# Designing a minibinder against ZapA

This site on the cell division protein ZapA poses two chemical problems. Its helices offer a largely nonpolar surface that calls for closely fitting hydrophobic side chains, while a neighbouring strand offers backbone hydrogen bonds amid charged residues. An 84-residue minibinder has to accommodate both.

Target sequence: MAPDTFTSVQIYNQTYRLGSDQANSQSIKQAAAYLDKKIREAASVTGHRPLLDLAVLAAMEIAEEVLKERRKKETLLSEADRRISNFTRRLEDQAGDLPAGSDPPAPPTSRF

Starting binder: SDPAKLILIALVILIILLITGKIDDDDFLEALEEFEEALEEADDDDDLADAADTMLQKIRKYSDVTINGNGEIEVRIKADDDDD

In silico complex, binder last:
């Protein structure tokens, strides 16, 4: 009938219900827990930021780790490293901005 | 209604697929490149909504995603041999 097991996990204060066939259920739970850990580590380094920004940083770090172990470091690692550098620079730019409500924004004139 | 939340969902699924080995490394890198490009090009909510739709469509080959009435995101990871 229903083929799968659904498990509730939390990834940085968001609840996900993850389901798969029984063979994969445990590995999916472990992957979710690992992602949550990496997001919390990114938050501790960069301070409180929007969850998407933290998730992007964590995702890039996880990608580098996984691809390094699987690919043996040549082409794929070089590609991931460039992308991590680009995302990190963008996150630092966003980190320099004040939170909402700090300054009155200039009136937007680009309407379409 | 919240493009940034949808993008987050797609990213979470993509990382879970990578860690569990359900997505090939080259396909993951391609998806990640498109994700990075979509975020860099997105300057307003319309751009983010387009990026979210595209990413969710790519993820649907690997998973089914729904949001229930409690706001919980339900993700079903598909088996590798389920090909159209």
């Amino acid at each position: 009938m229903a083929p799968d097991t659904f498990t509730s996990v939390q990834i940085y204060n968001q609840t996900y219900r993850l389901g798969s066939d029984q063979a994969n259920s445990q590995s999916i739970k472990q992957a979710a827990a690992y992602l949550d850990k990496k997001i919390r580590e990114a938050a501790s380094v960069t301070g409180h930021r929007p969850l998407l920004d933290l998730a992007v940083l964590a995702a890039m770090e996880i990608a580098e780790e996984v691809l390094k172990e699987r690919r043996k470091k040549e082409t794929l690692l070089s590609e991931a490293d460039r992308r991590i550098s680009n995302f990190t620079r963008r996150l630092e730019d966003q980190a320099g901005d004040l939170p909402a409500g700090s300054d009155p924004p200039a009136p937007p004139t680009s309407r379409f | 209604s919240d493009p940034a939340k949808l993008i987050l969902i797609a990213l979470v699924i993509l990382i879970i697929l990578l860690i569990t080995g359900k997505i090939d490394d080259d396909d993951f890198l391609e998806a990640l490149e498109e994700f990075e490009e979509a975020l860099e090009e997105a300057d307003d909510d319309d751009d983010l909504a387009d990026a979210a739709d595209t990413m969710l469509q790519k993820i649907r080959k690997y998973s089914d995603v729904t949001i229930n009435g409690n706001g919980e995101i339900e993700v079903r990871i598909k088996a590798d041999d389920d090909d159209d």

All structures and binding effects here are model predictions, and experiments might show otherwise. Replacements are always in the binder. Each mutant is compared with the parent sequence, the best design up to that point.

## The strand edge and the helical face

With arginine 76 to glutamine, the predicted grip on the target is about as tight as before. This strand position trades a salt bridge with target Asp4 for packing on target Pro3, so the bridge seems dispensable.

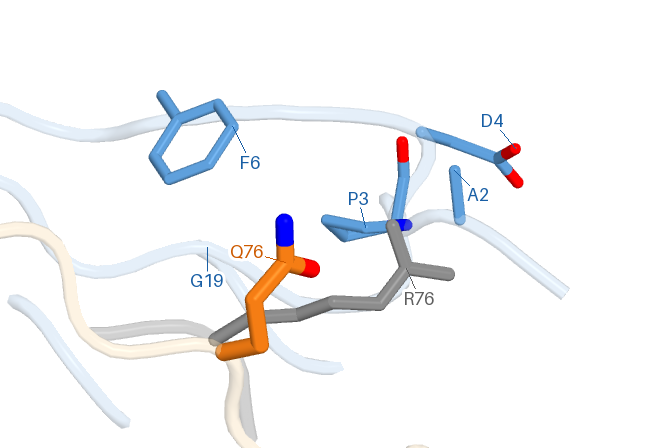
Arginine 76 to glutamine near target Pro3, Asp4 and Phe6, with the old side chain gray, the new one orange and target residues blue. Each close-up shows one of several predicted models, with close polar atoms joined by dashes; the text goes by what most predictions agree on, which may be fewer bonds.

Were the binder to take on leucine 18 to tryptophan, glutamate 33 to aspartate and glutamate 72 to arginine, the predicted result would be a loss of binding. In the first helix, Trp18 gains target Ile62 but loses Ala63 and a backbone hydrogen bond to Arg70. On the strand, Arg72 puts positive charge beside target Arg17. Poor fit or repulsion could be responsible; position 33 makes no steady contact either way.

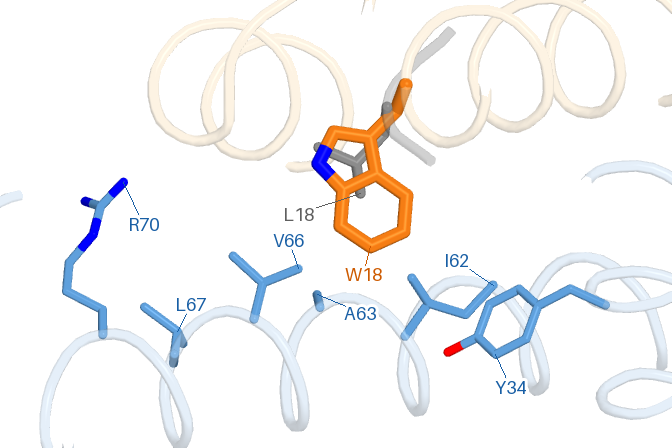
Leucine 18 to tryptophan near target Ile62, Ala63, Val66 and Arg70.

With glutamate 40 to glutamine, the modelled interaction is essentially unaffected. This second-helix position, previously free, packs on target Arg90, and the binder shifts without a net benefit.

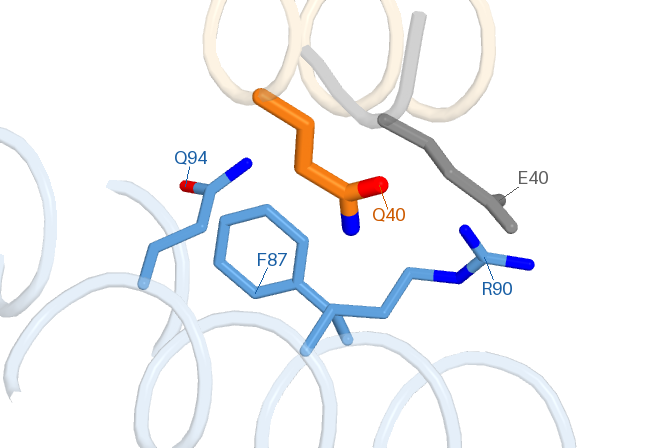
Glutamate 40 to glutamine near target Phe87, Arg90 and Gln94.

Carrying aspartate 26 to glutamate, the binder roughly matches the parent sequence in predicted affinity. The longer acid in the second helix only grazes target Lys72.

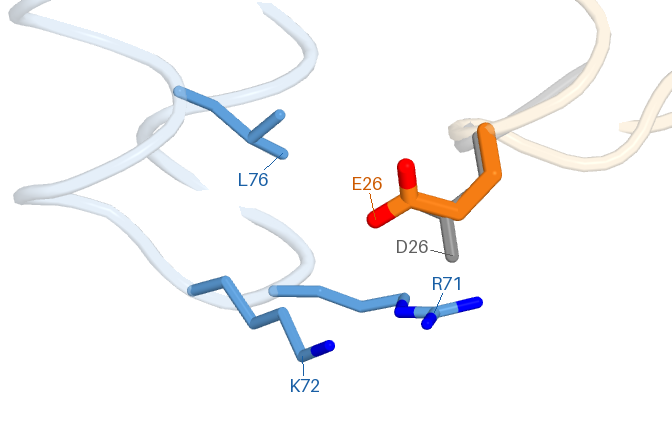
Aspartate 26 to glutamate near target Arg71, Lys72 and Leu76.

Leucine 8 to glutamate, leucine 32 to isoleucine and glutamate 36 to leucine are together predicted to be affinity-neutral. In the first helix, Glu8 keeps target Leu51 and adds packing and a backbone hydrogen bond with Leu52. In the second, Leu36 reaches target Met60 and Ile32 remains marginal, while binder Phe35 loses target Val56. Gains and losses may cancel.

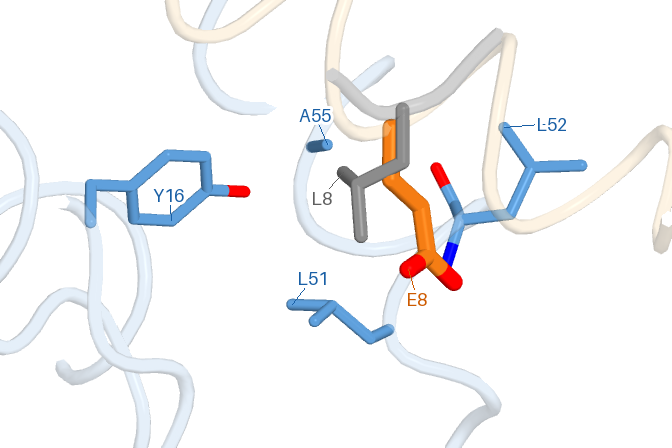
Leucine 8 to glutamate near target Tyr16, Leu51, Leu52 and Ala55.

## The strand pairing and the first helix

With glutamate 74 to threonine introduced, predicted affinity rises, and this mutant becomes the parent sequence. The position gives up its salt bridge with target Arg17 and packs on target Pro3. The binder shifts, bringing its Lys5 and Leu8 onto target Tyr16. Threonine's preference for strands may help, as may the new placement.

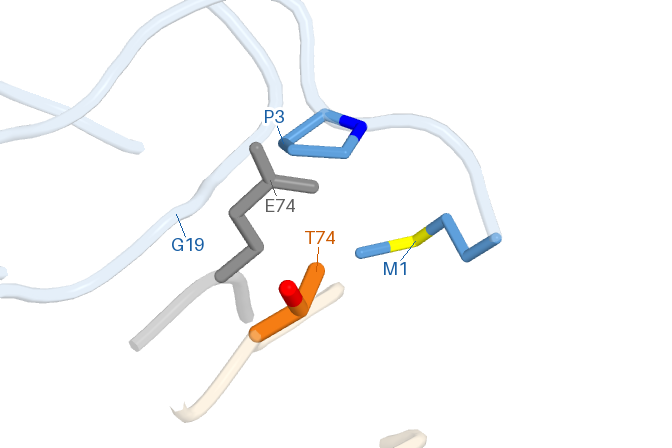
Glutamate 74 to threonine near target Met1, Pro3 and Gly19, with the old binder laid onto the new pose.

With leucine 18 to valine, glutamate 72 to tyrosine and arginine 76 to tryptophan, the modelled grip is looser. The binder shifts, and Trp76 gains target Phe6, Gly19 and Ser20. However, Val18 only brushes target Ile62 and Val66, and Tyr72 replaces a salt bridge to target Arg17 with packing. These losses may outweigh the added surface.

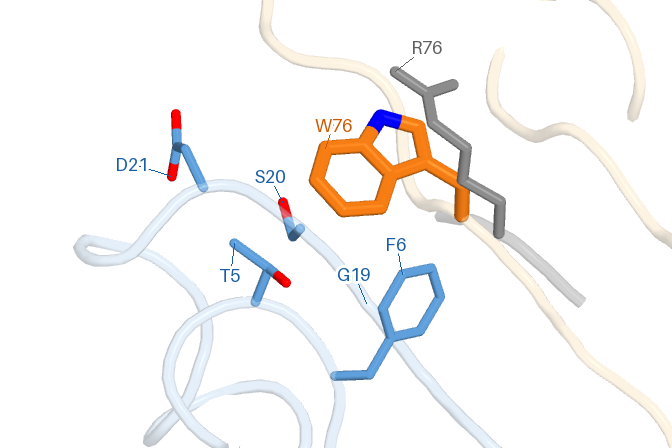
Arginine 76 to tryptophan near target Phe6, Gly19 and Ser20, with the old binder laid onto the new pose.

Combining leucine 11 to isoleucine, isoleucine 19 to tyrosine and leucine 48 to lysine would leave predicted binding about the same. In the first helix, Ile11 adds target Leu35, and Tyr19 adds target Ile62 and Val66. Lys48, in the third helix, makes no steady contact. Packing lost at target Leu51 and Val56 may offset the gains.

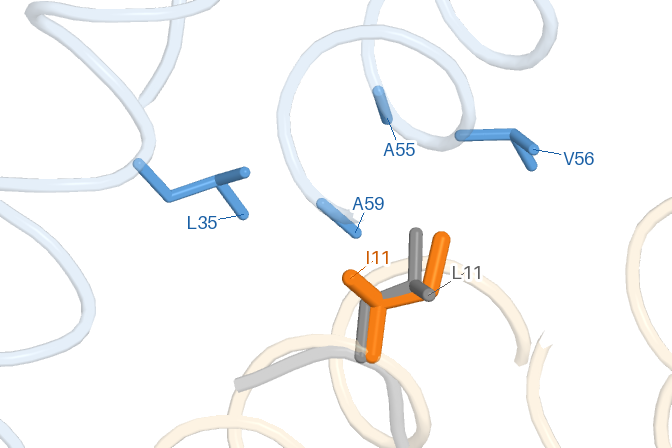
Leucine 11 to isoleucine near target Leu35, Ala55, Val56 and Ala59.

Isoleucine 15 to valine leaves the computed interaction much as it was. This first-helix position keeps target Ile62 and exchanges Leu35 for Ala31, so a smaller hydrophobic side chain appears sufficient.

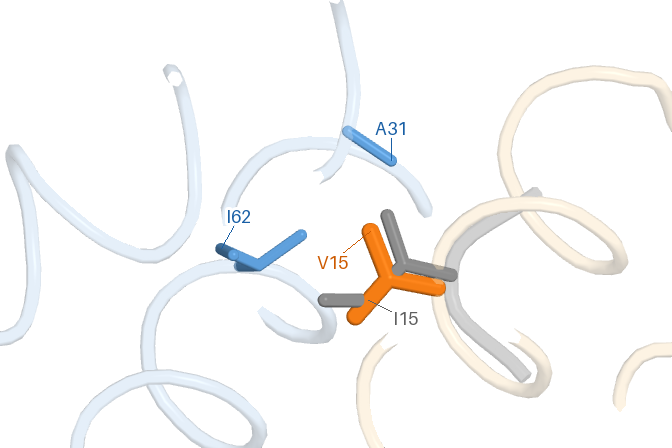
Isoleucine 15 to valine near target Ala31 and Ile62, with the old binder laid onto the new pose.

Carrying alanine 4 to histidine, valine 75 to aspartate and arginine 76 to threonine, the binder forms a far weaker predicted interaction. His4 packs on target Leu52, but the pose shifts and both strand positions disengage. Position 75 loses its backbone hydrogen bond with target Gly19 and its packing on Ile28. Aspartate is a plausible cause, being poorly suited to both strands and nonpolar surroundings.

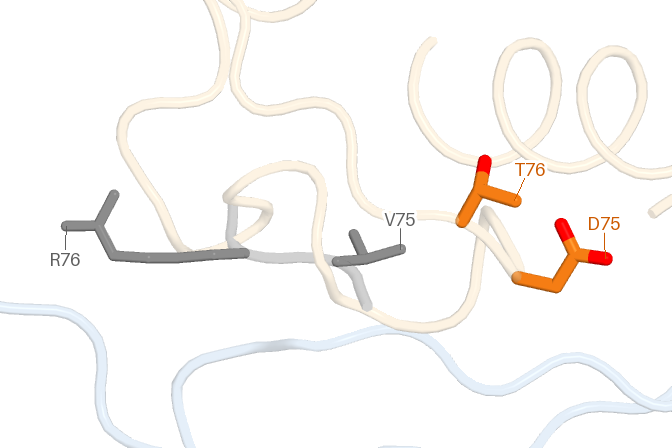
Arginine 76 to threonine and valine 75 to aspartate, with the old binder laid onto the new pose and no target residue close enough to draw.

## The second helix and its neighbours

Aspartate 25 to valine, glutamate 41 to lysine and valine 75 to alanine are jointly predicted to enhance affinity, and all enter the parent sequence. Position 25 gives up a salt bridge with target Arg70 and packs across Ala63, Val66 and Leu67, a patch suited to a nonpolar side chain. In the shifted pose, Ala75 loses target Ile28 but pairs its backbone with Arg17 as well as Gly19. Lys41 has no steady contact. No replacement can be credited individually.

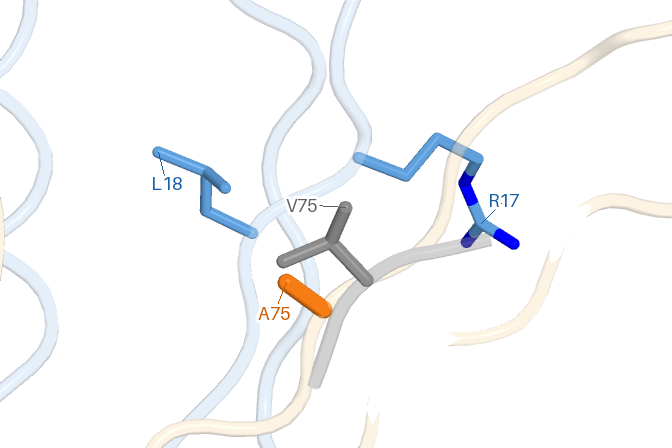
Valine 75 to alanine near target Arg17 and Leu18, with the old binder laid onto the new pose.

With leucine 18 to isoleucine, threonine 20 to leucine and leucine 32 to serine, predicted affinity falls sharply. Leu20 spreads from target Ile28 onto Ser27 and Ala31. However, Ile18 keeps target Val66 while losing Ile62 and Ala63, and Ser32 gives up target Ala59. Binder Val25 also loses contacts, suggesting a poorer fit for both helices.

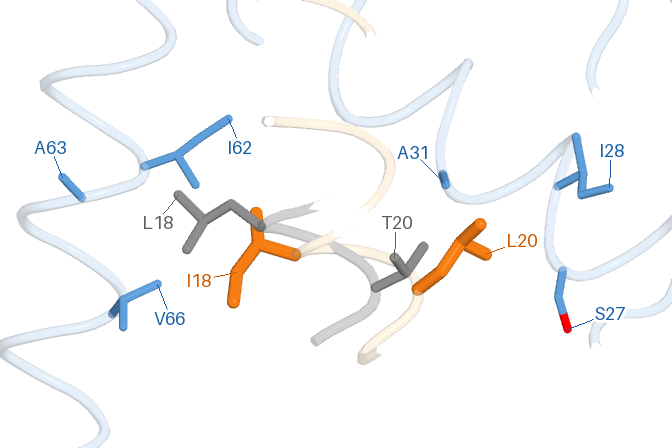
Threonine 20 to leucine and leucine 18 to isoleucine near target Ser27, Ile28, Ala31, Ile62, Ala63 and Val66.

The phenylalanine 28 to aspartate mutant has a far looser predicted grip. The ring covers target Ala59 and Ala63, whereas aspartate hardly reaches Ala63. This lone replacement probably both removes buried surface and leaves a charge facing methyl groups that cannot compensate for it.

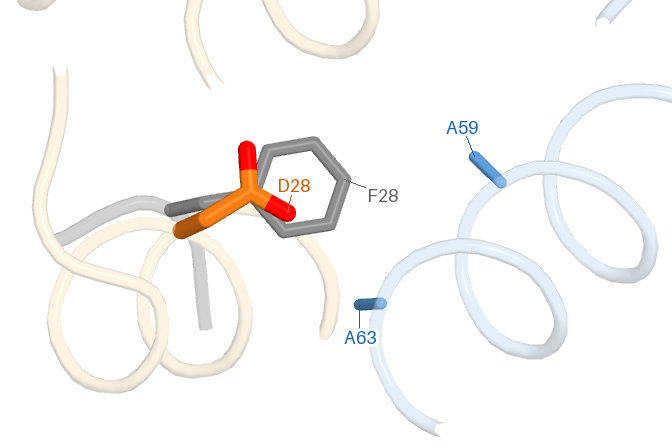
Phenylalanine 28 to aspartate near target Ala59 and Ala63.

Were the binder to adopt lysine 22 to serine, valine 25 to glutamine and alanine 75 to serine, a large loss of binding would be expected. Loop position 22 loses its hydrogen bond to target Asn24, and Gln25 leaves target Ala63 and Leu67. As the binder shifts, Ser75 loses its pairing with target Arg17 and bonds along Gly19 to Gln22. These polar contacts apparently cannot make up for the lost packing.

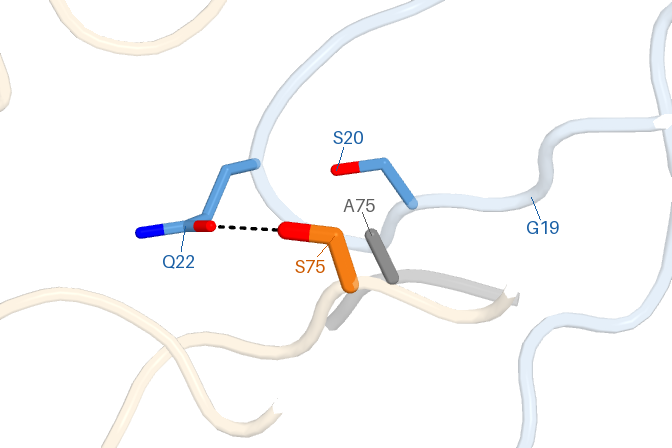
Alanine 75 to serine near target Gly19, Ser20 and Gln22, with the old binder laid onto the new pose.

## Helix packing and the faces of the strand

With leucine 8 to valine, isoleucine 9 to valine and arginine 76 to tryptophan, the modelled interaction benefits, and the parent sequence takes on all three. Val8 retains target Leu51 and Leu52, and Val9 retains target Tyr16. Trp76 loses the salt bridge to target Asp4 but keeps packing on Asp4 and Phe6, adding Gly19 and Ser20. Contacts alone cannot apportion the gain.

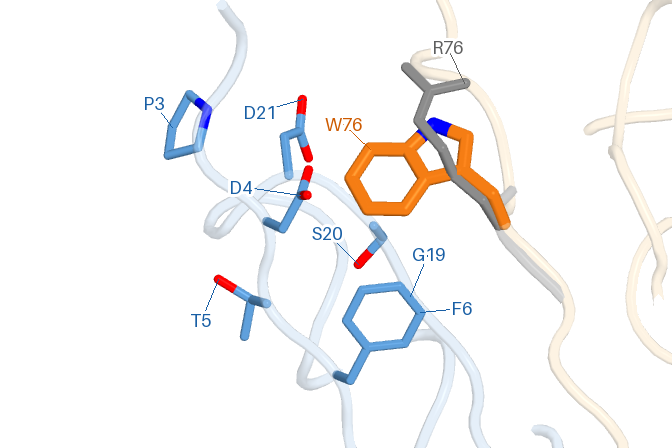
Arginine 76 to tryptophan near target Asp4, Phe6, Gly19 and Ser20.

Carrying isoleucine 16 to valine, valine 25 to lysine and leucine 29 to glutamate, the binder is predicted to bind far more weakly. The pose shifts, and position 16 moves from target Ala31, Ala32 and Leu35 to Ser27 and Ile28. Lys25 keeps only target Leu67, while Glu29 leaves target Ala63 and sits near the like-charged Glu64. Charging this nonpolar face is a likely cause.

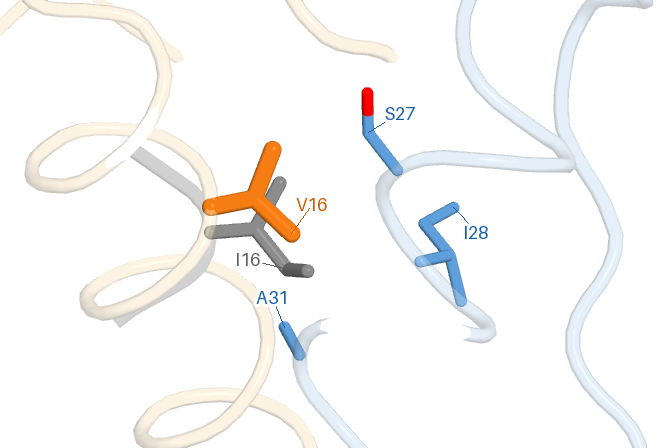
Isoleucine 16 to valine near target Ser27, Ile28 and Ala31, with the old binder laid onto the new pose.

Tryptophan 76 to arginine is computed to be affinity-neutral. The salt bridge with target Asp4 returns as packing on Gly19 and Ser20 disappears. Tryptophan alone is therefore unlikely to explain the earlier gain, which may involve the valines at binder positions 8 and 9.

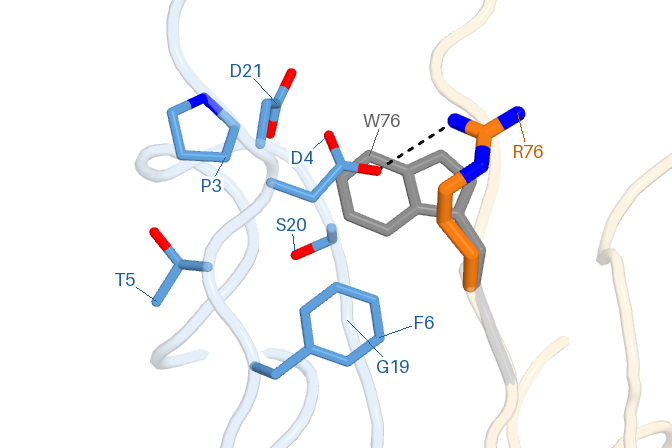
Tryptophan 76 to arginine near target Asp4, Phe6, Gly19 and Ser20.

With threonine 74 to glutamate, predicted affinity holds steady. Packing on target Phe6 gives way to the salt bridge with Arg17, and binder Ile16 loses its helical contacts. Threonine's earlier advantage seems to depend on the surrounding sequence.

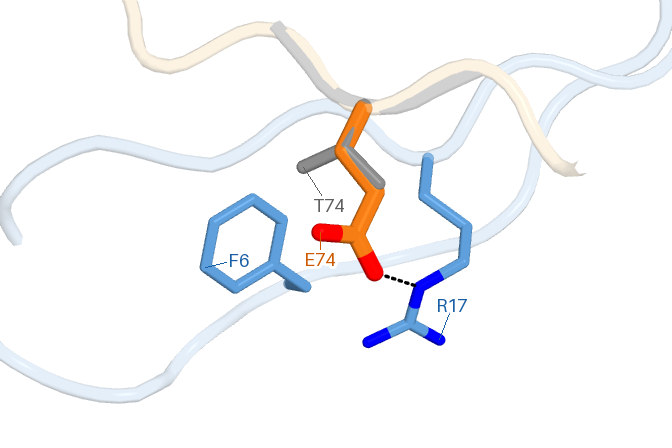
Threonine 74 to glutamate near target Phe6 and Arg17.

With leucine 32 to phenylalanine, isoleucine 73 to valine and alanine 75 to valine, the modelled grip is about the same. Phe32 packs on target Val56, Ala59 and Met60. Both valines preserve strand pairing, with Val73 losing target Gln14 and Val75 gaining target Leu18. Reduced packing by binder Ile16 and Val25 may cancel the additions.

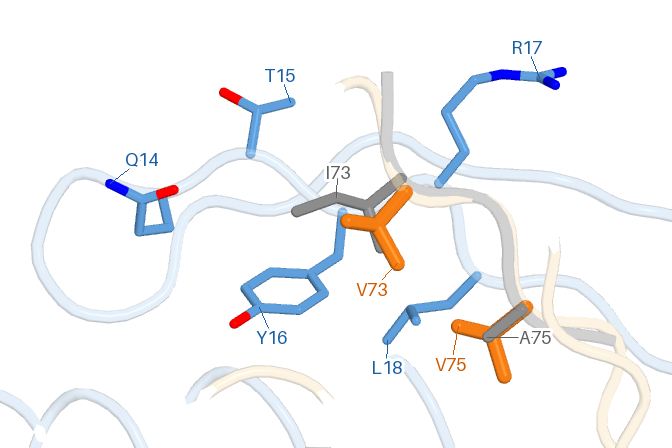
Alanine 75 to valine and isoleucine 73 to valine near target Gln14, Tyr16, Arg17 and Leu18.

## The whole interface

The best design carries Val8, Val9, Val25, Lys41, Thr74, Ala75 and Trp76. It is predicted to bind far better than the starting binder, with a confidently modelled interface.

Final binder: SDPAKLIVVALVILIILLITGKIDVDDFLEALEEFEEALEKADDDDDLADAADTMLQKIRKYSDVTINGNGEITAWIKADDDDD

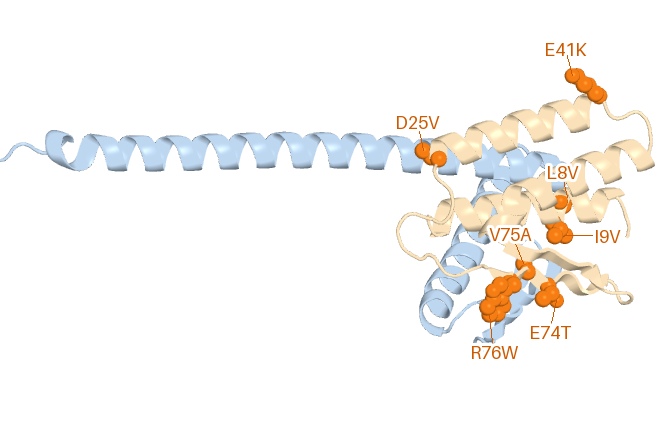
The final complex, with the target pale blue, the binder pale orange and side chains that differ from the start as orange spheres.

The predictions favor a continuous nonpolar face on the binder's first helix. Positions 7, 8 and 11 cover target Leu51, Leu52, Ala55 and Val56, positions 9 and 12 meet target Tyr16, and positions 15, 16 and 19 gather around target Leu35. Leucine is the safest choice at 18, although its alternatives appear only alongside other replacements. On the second helix, the predictions favor Val25, Phe28 and Leu29 against the target surface from Ala59 to Leu67, with Phe28 the most directly supported.

On the strand, they favor backbone pairing from binder positions 73, 75 and 77 to target Arg17 and Gly19, with alanine or valine at 75. Positions 74 and 76 accept either packing or salt-bridging side chains. The predictions argue against charge at binder position 28 and, less directly, against lysine or glutamine at 25, aspartate or serine at 75, and like charges beside target Arg17 or Glu64.